Client: A phenylalanine on my target, a CSD domain-containing protein from Actinomycetes, has several nanobody side chains gathered around it. What does this site want from a binder?

Target: MSERCEGIVQYFDRGKGYGFVVPIGQHDAIYVRREDIEGETRTLSEGQQVSFVIELGRGRFEARAVRP

Starting nanobody: QVQLVESGGALVQPGGSLRLSCAASGFTFRKNDMRWYRQAPGKEREWVAAITAGLGVTTYEDSVKGRFTISRDDARNTVYLQMNSLKPEDTAVYYCAAHRFYLNLRTKEPVEEEHWGQGTQVTVSS

Consultant: That is target F61, on a strand, with each chain numbered sequentially rather than by an antibody scheme. All structures and binding changes here are computed predictions, not observations.

Client: The first candidate is R30→H in the binder's CDR1, where the arginine grazes target H27 and D28. Does it attach better?

Consultant: No, it is predicted to attach about as before. The histidine finds no lasting contact, and the arginine probably contributes little. The starting design stays.

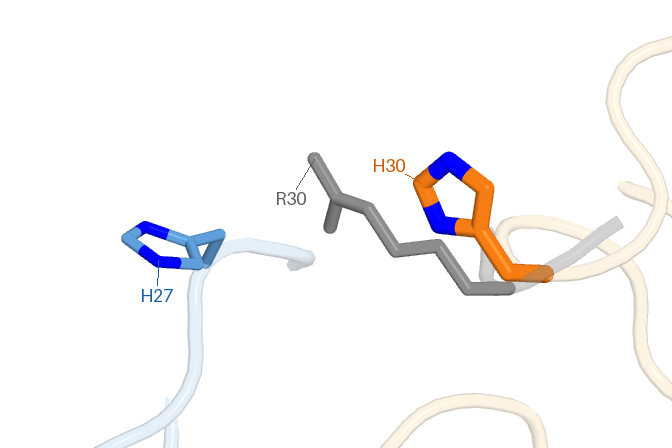
R30→H near target H27, with the old side chain gray, the new one orange and target residues blue. Dashes in these pictures mark polar contacts in a single prediction; a bond that most other predictions lack is treated as absent in the text.

Client: Binder D33 in CDR1 rests on target F61, and T59 in CDR2 on target L56 and F61. Gain, loss or no change from D33→F + T59→S?

Consultant: A predicted loss. F33 adds target I30, while the smaller S59 lets go of F61. Either change could be responsible.

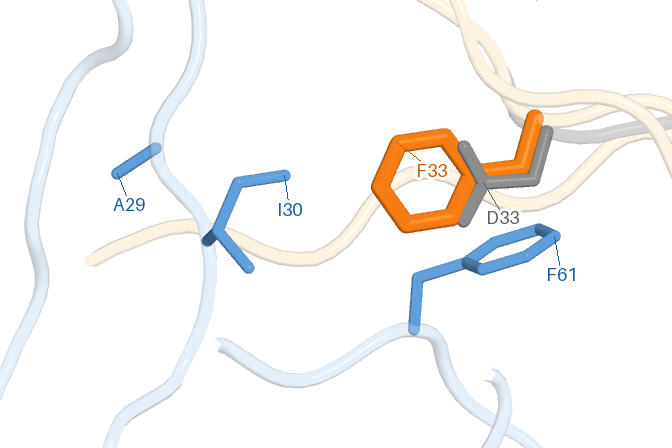
D33→F beside target A29, I30 and F61.

Client: Imagine G54→L + L103→W. The CDR2 glycine skims target Q26, and the CDR3 leucine lies against target Y11 and F20. How does affinity compare?

Consultant: Predicted affinity is far lower, with no reliable placement of the binder. Both changes add bulk, so crowding is plausible at either position.

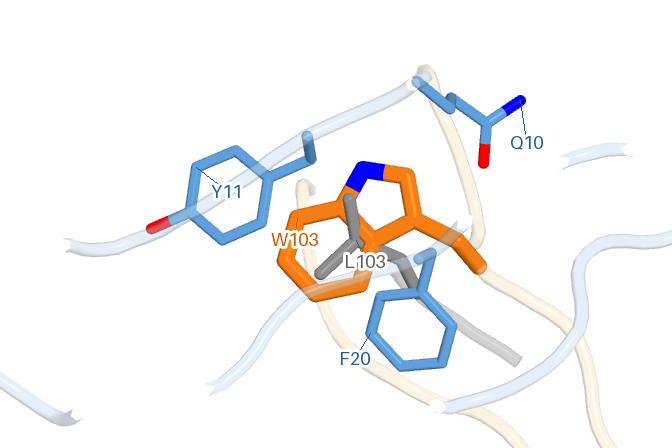
L103→W with target Q10, Y11 and F20.

Client: Binder P110 in CDR3 sits against target Y18. Does P110→Y favor binding?

Consultant: It disfavors binding in the model, and the bound arrangement becomes uncertain. Proline may hold the loop in shape while laying its ring against the tyrosine.

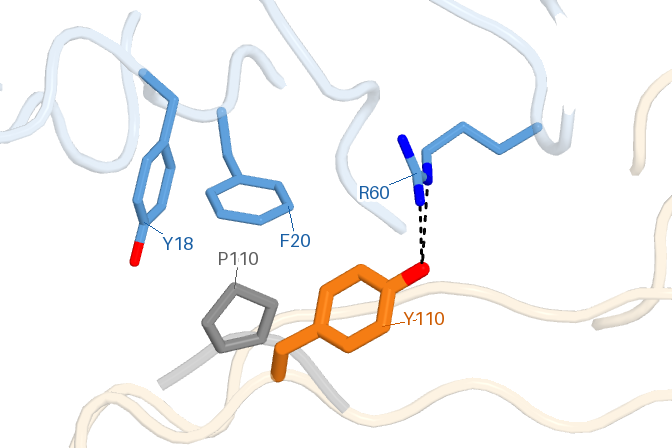
P110→Y with target Y18, F20 and R60.

Client: Binder Y102 in CDR3 only brushes target F20. Is attachment better after Y102→L?

Consultant: No, predicted attachment is much poorer, and no dependable complex emerges. So faint a contact doesn't explain this; perhaps the ring supports CDR3 itself.

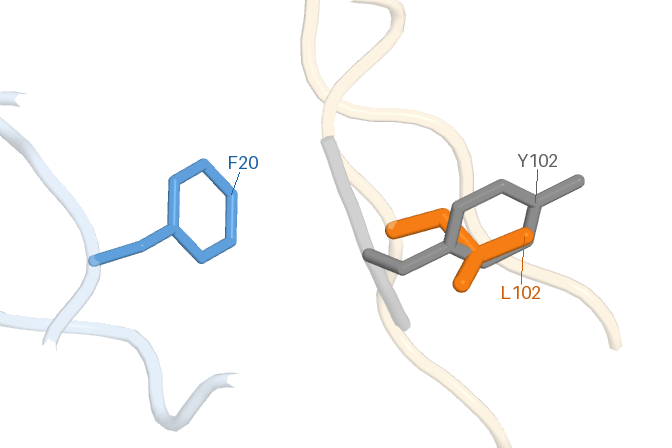
Y102→L near target F20.

Client: In CDR3, H99 meets target R60, and F101 meets target F20, Y31 and R60. Gain or loss from H99→N + F101→M?

Consultant: A predicted gain, making this the best design so far. M101 keeps the same partners, while N99 lightly touches target G59 and R60. Binder P110 now reaches target F20, and binder E112 forms a salt bridge with R60. Shedding two rigid rings may let the loop settle, though neither change alone can take the credit.

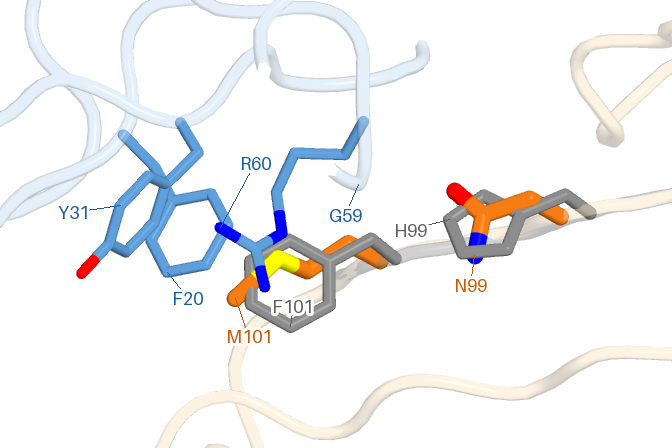
H99→N + F101→M with target F20, Y31, G59 and R60.

Client: On that design, imagine I51→V + E112→R. I51 in CDR2 hardly meets target F61, and E112 holds that salt bridge. How does affinity compare?

Consultant: Computed affinity is lower. V51 remains marginal, while R112 loses the bridge and just grazes target G59. A positive charge near target R60 is the likely problem.

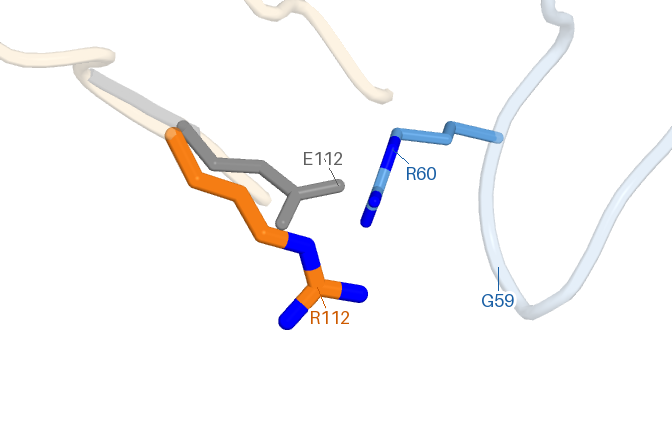
E112→R near target G59 and R60.

Client: Does L103→Y, replacing the leucine against target Y11 and F20, favor binding?

Consultant: It strongly disfavors predicted binding, leaving no trustworthy arrangement. Together with the tryptophan candidate, this suggests a space that fits leucine but not a large ring.

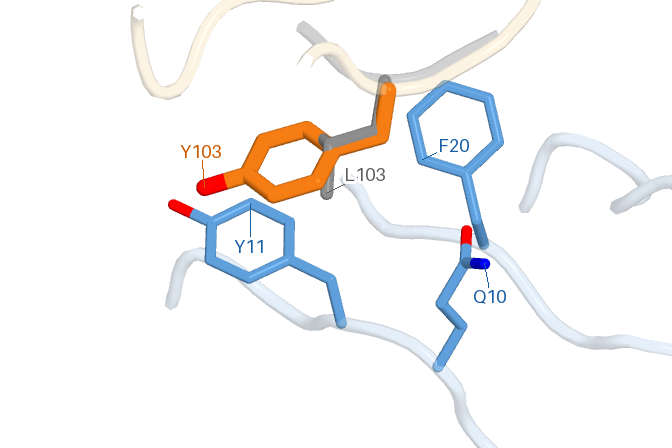
L103→Y with target Q10, Y11 and F20.

Client: Does the binder attach better with D33→Y, at the aspartate beside target F61?

Consultant: No, it is expected to attach less well. Tyrosine still meets F61 but gains no partner, so its bulk seems to buy nothing.

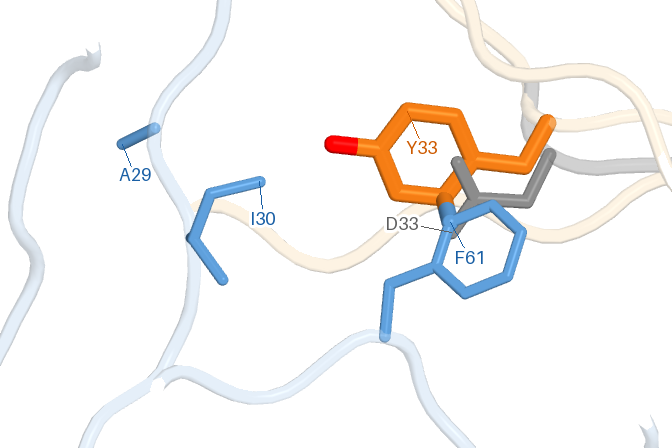
D33→Y beside target A29, I30 and F61.

Client: Binder T52 in CDR2 also leans on target F61. Gain or loss from T52→I?

Consultant: A predicted loss, although isoleucine adds target I30 and I54, and binder N99 gains a hydrogen bond to the target G59 backbone. The contacts don't account for it.

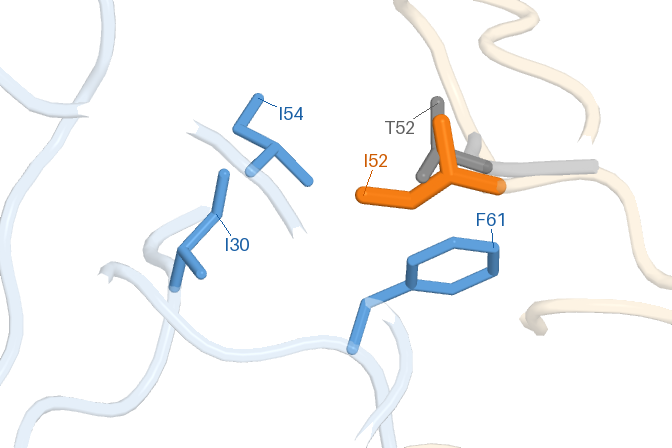
T52→I with target I30, I54 and F61.

Client: Picture G54→L + E109→D. The glycine skims target Q26, and E109 in CDR3 forms a salt bridge with target K16. What happens to affinity?

Consultant: Modelled affinity falls. D109 keeps the bridge, L54 lies against target Q26 and D28, and binder K31 also meets D28. Losing glycine's backbone freedom or shortening the acid might outweigh those additions.

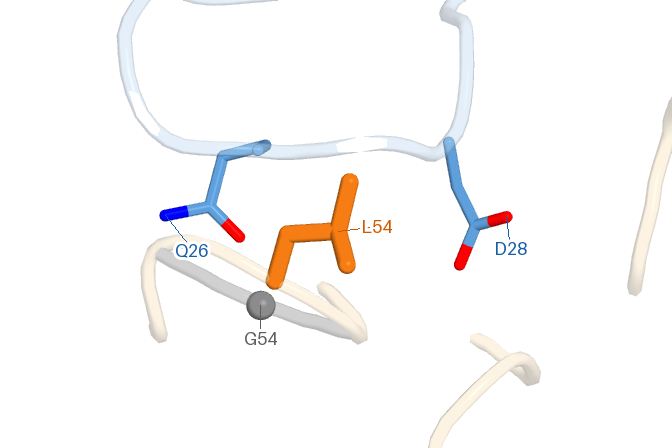
G54→L near target Q26 and D28.

Client: Does I51→V alone, at the fringe of target F61, favor or disfavor binding?

Consultant: Neither, by prediction, so it isn't kept. Valine stays peripheral, though binder K31 gains a salt bridge with target D28. This points to E112→R as the cause of the earlier pair's loss.

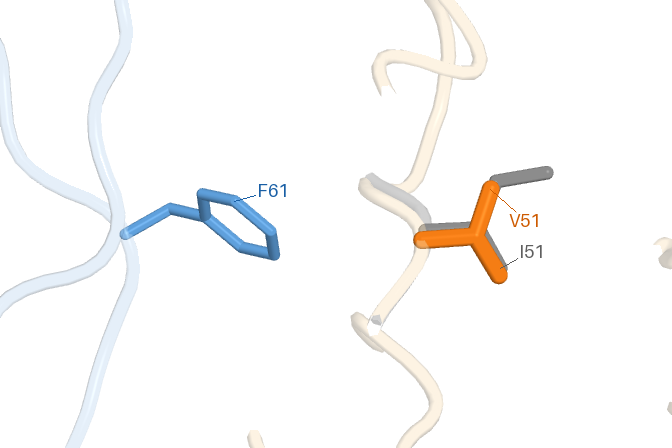
I51→V near target F61.

Client: Binder A50 in CDR2 is tucked against target F61. Does A50→F attach better?

Consultant: No, far less well in the prediction, with no convincing bound position. There is probably room for a methyl group but not a phenyl ring.

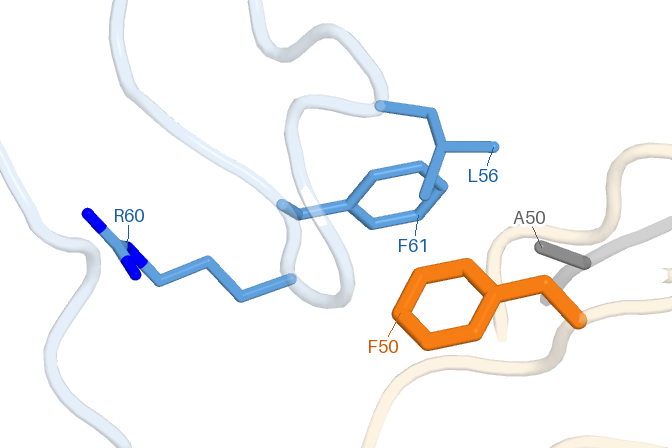
A50→F with target L56, R60 and F61.

Client: Gain, loss or no change from T52→M, again replacing the threonine on target F61?

Consultant: A computed gain, and it joins the best design so far. Methionine reaches target I30, I54 and F61. Binder D33 adds contact with target R60 and a hydrogen bond to the F61 backbone, and binder A50 meets target L56. Isoleucine has the same partners yet loses, so the advantage is probably methionine's flexible, unbranched shape.

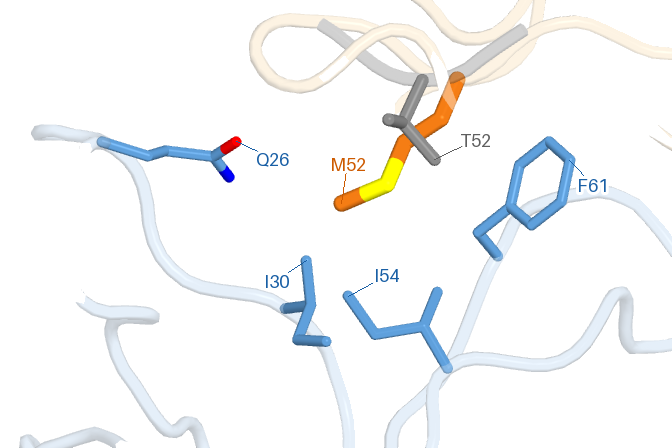
T52→M with target Q26, I30, I54 and F61.

Client: Binder N99 now lies against target G59 and R60, hydrogen bonding to the latter. How does affinity compare after reverting it, N99→H?

Consultant: Predicted affinity is lower. Histidine touches R60 and bonds to the G59 backbone, but binder D33 loses both new interactions and binder R35 no longer rests against G59. The smaller asparagine seems to let this target loop sit closer.

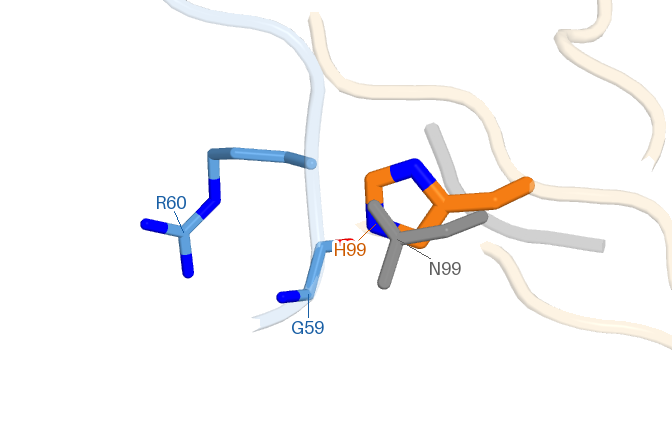
N99→H beside target G59 and R60.

Client: In CDR2, M52 touches target I30, I54 and F61, while L55 covers target P23 and Q26, its backbone bonding to Q26. Does M52→L + L55→Y favor binding?

Consultant: It heavily disfavors modelled binding. L52 keeps the same partners, and Y55 adds target C5 and I54 but loses the hydrogen bond. The binder D33 and A50 interactions that came with methionine also vanish. Either change may be shifting CDR2 out of place.

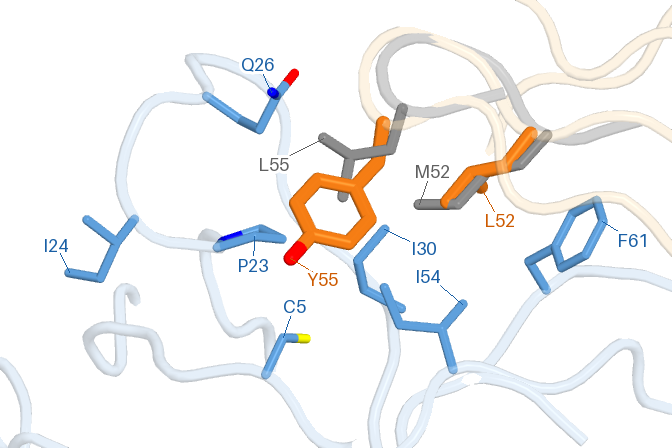
M52→L + L55→Y with target C5, P23, Q26, I30, I54 and F61.

Client: Binder D33 contacts target R60 and F61 and bonds to the F61 backbone. Is attachment better with D33→S?

Consultant: No, it is predicted to weaken. Serine touches F61 without that bond, and binder L55 and N99 lose hydrogen bonds too. Aspartate apparently offers polar reach that serine lacks, without an aromatic's bulk.

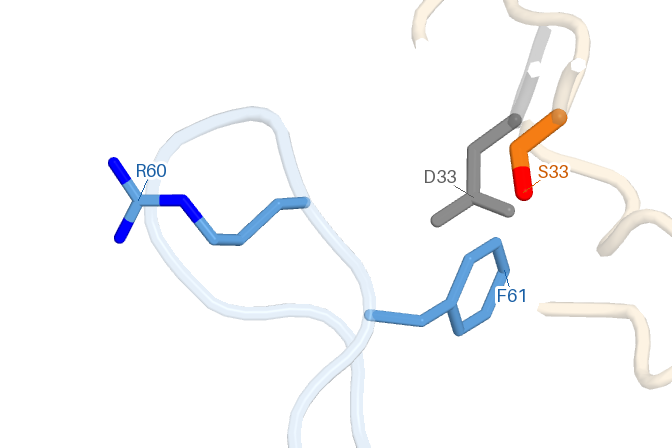
D33→S beside target R60 and F61.

Client: Binder V57 in CDR2 currently rests on target F61. Gain or loss from V57→I?

Consultant: A predicted gain, and it is carried forward. Isoleucine spans target I54 and F61, its extra carbon probably filling a small hydrophobic gap.

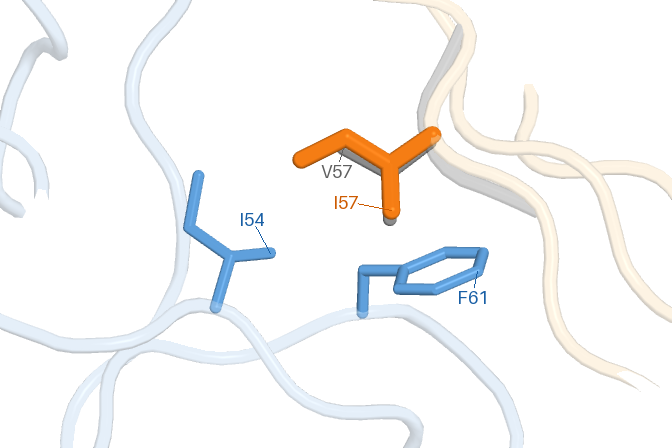
V57→I with target I54 and F61.

Client: Imagine I51→A + Y102→G, at residues that only brush target F61 and F20, respectively. How does affinity compare?

Consultant: Expected affinity is far lower. Both faint contacts persist and binder M52 regains target I30, but binder K31 loses its salt bridge with target D28, and binder L55 leaves target P23. The trimmed side chains may brace the binder's loops.

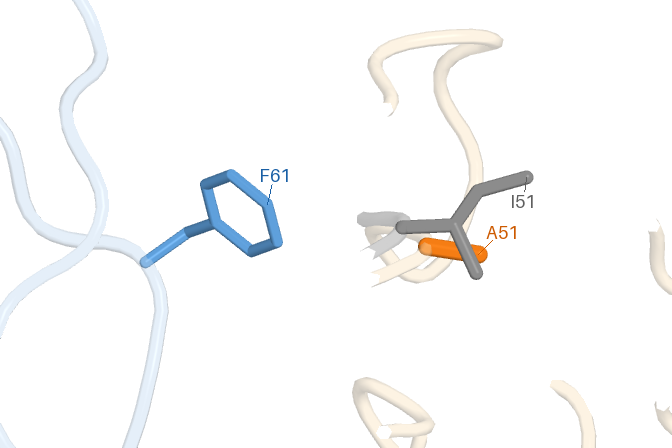
I51→A near target F61.

Client: Which design comes out best overall?

Consultant: The one carrying T52→M + V57→I + H99→N + F101→M. It is predicted to bind far better than the start, with a confidently modelled interface.

Its sequence is: QVQLVESGGALVQPGGSLRLSCAASGFTFRKNDMRWYRQAPGKEREWVAAIMAGLGITTYEDSVKGRFTISRDDARNTVYLQMNSLKPEDTAVYYCAANRMYLNLRTKEPVEEEHWGQGTQVTVSS

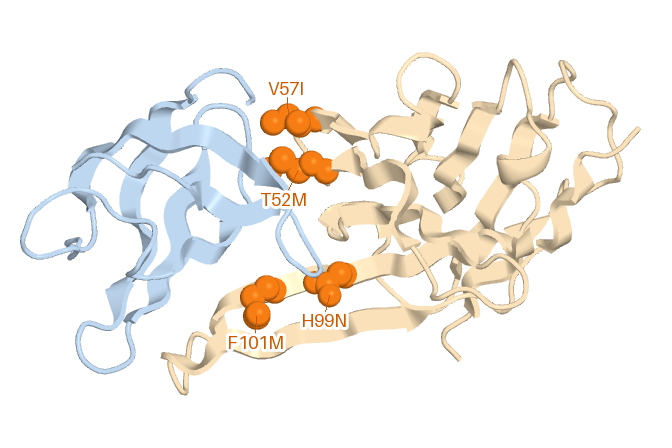
The whole final complex, with the target pale blue, the binder pale orange and side chains that differ from the start as orange spheres.

Client: So what does this target want?

Consultant: The predictions favor closely fitted hydrophobic side chains around target I54, L56 and F61: the binder's small A50, flexible M52 and branched I57, flanked by T59 and framework W47. Target Y11, Y18, F20 and Y31 suit the binder's nonaromatic M101, L103 and P110, while binder L55 covers target P23 and Q26.

The target stretch from R58 to F61 wants polar partners, with hydrogen bonds from binder D33, R35 and N99 and a salt bridge from E112. Binder K31 and E109 add charge pairs with target D28 and K16, respectively.

The predictions argue against aromatic rings at binder positions 33, 50, 103 and 110, serine at 33, isoleucine at 52 and a positive charge at 112. They also favor leaving binder Y102 alone, however little of the target it touches.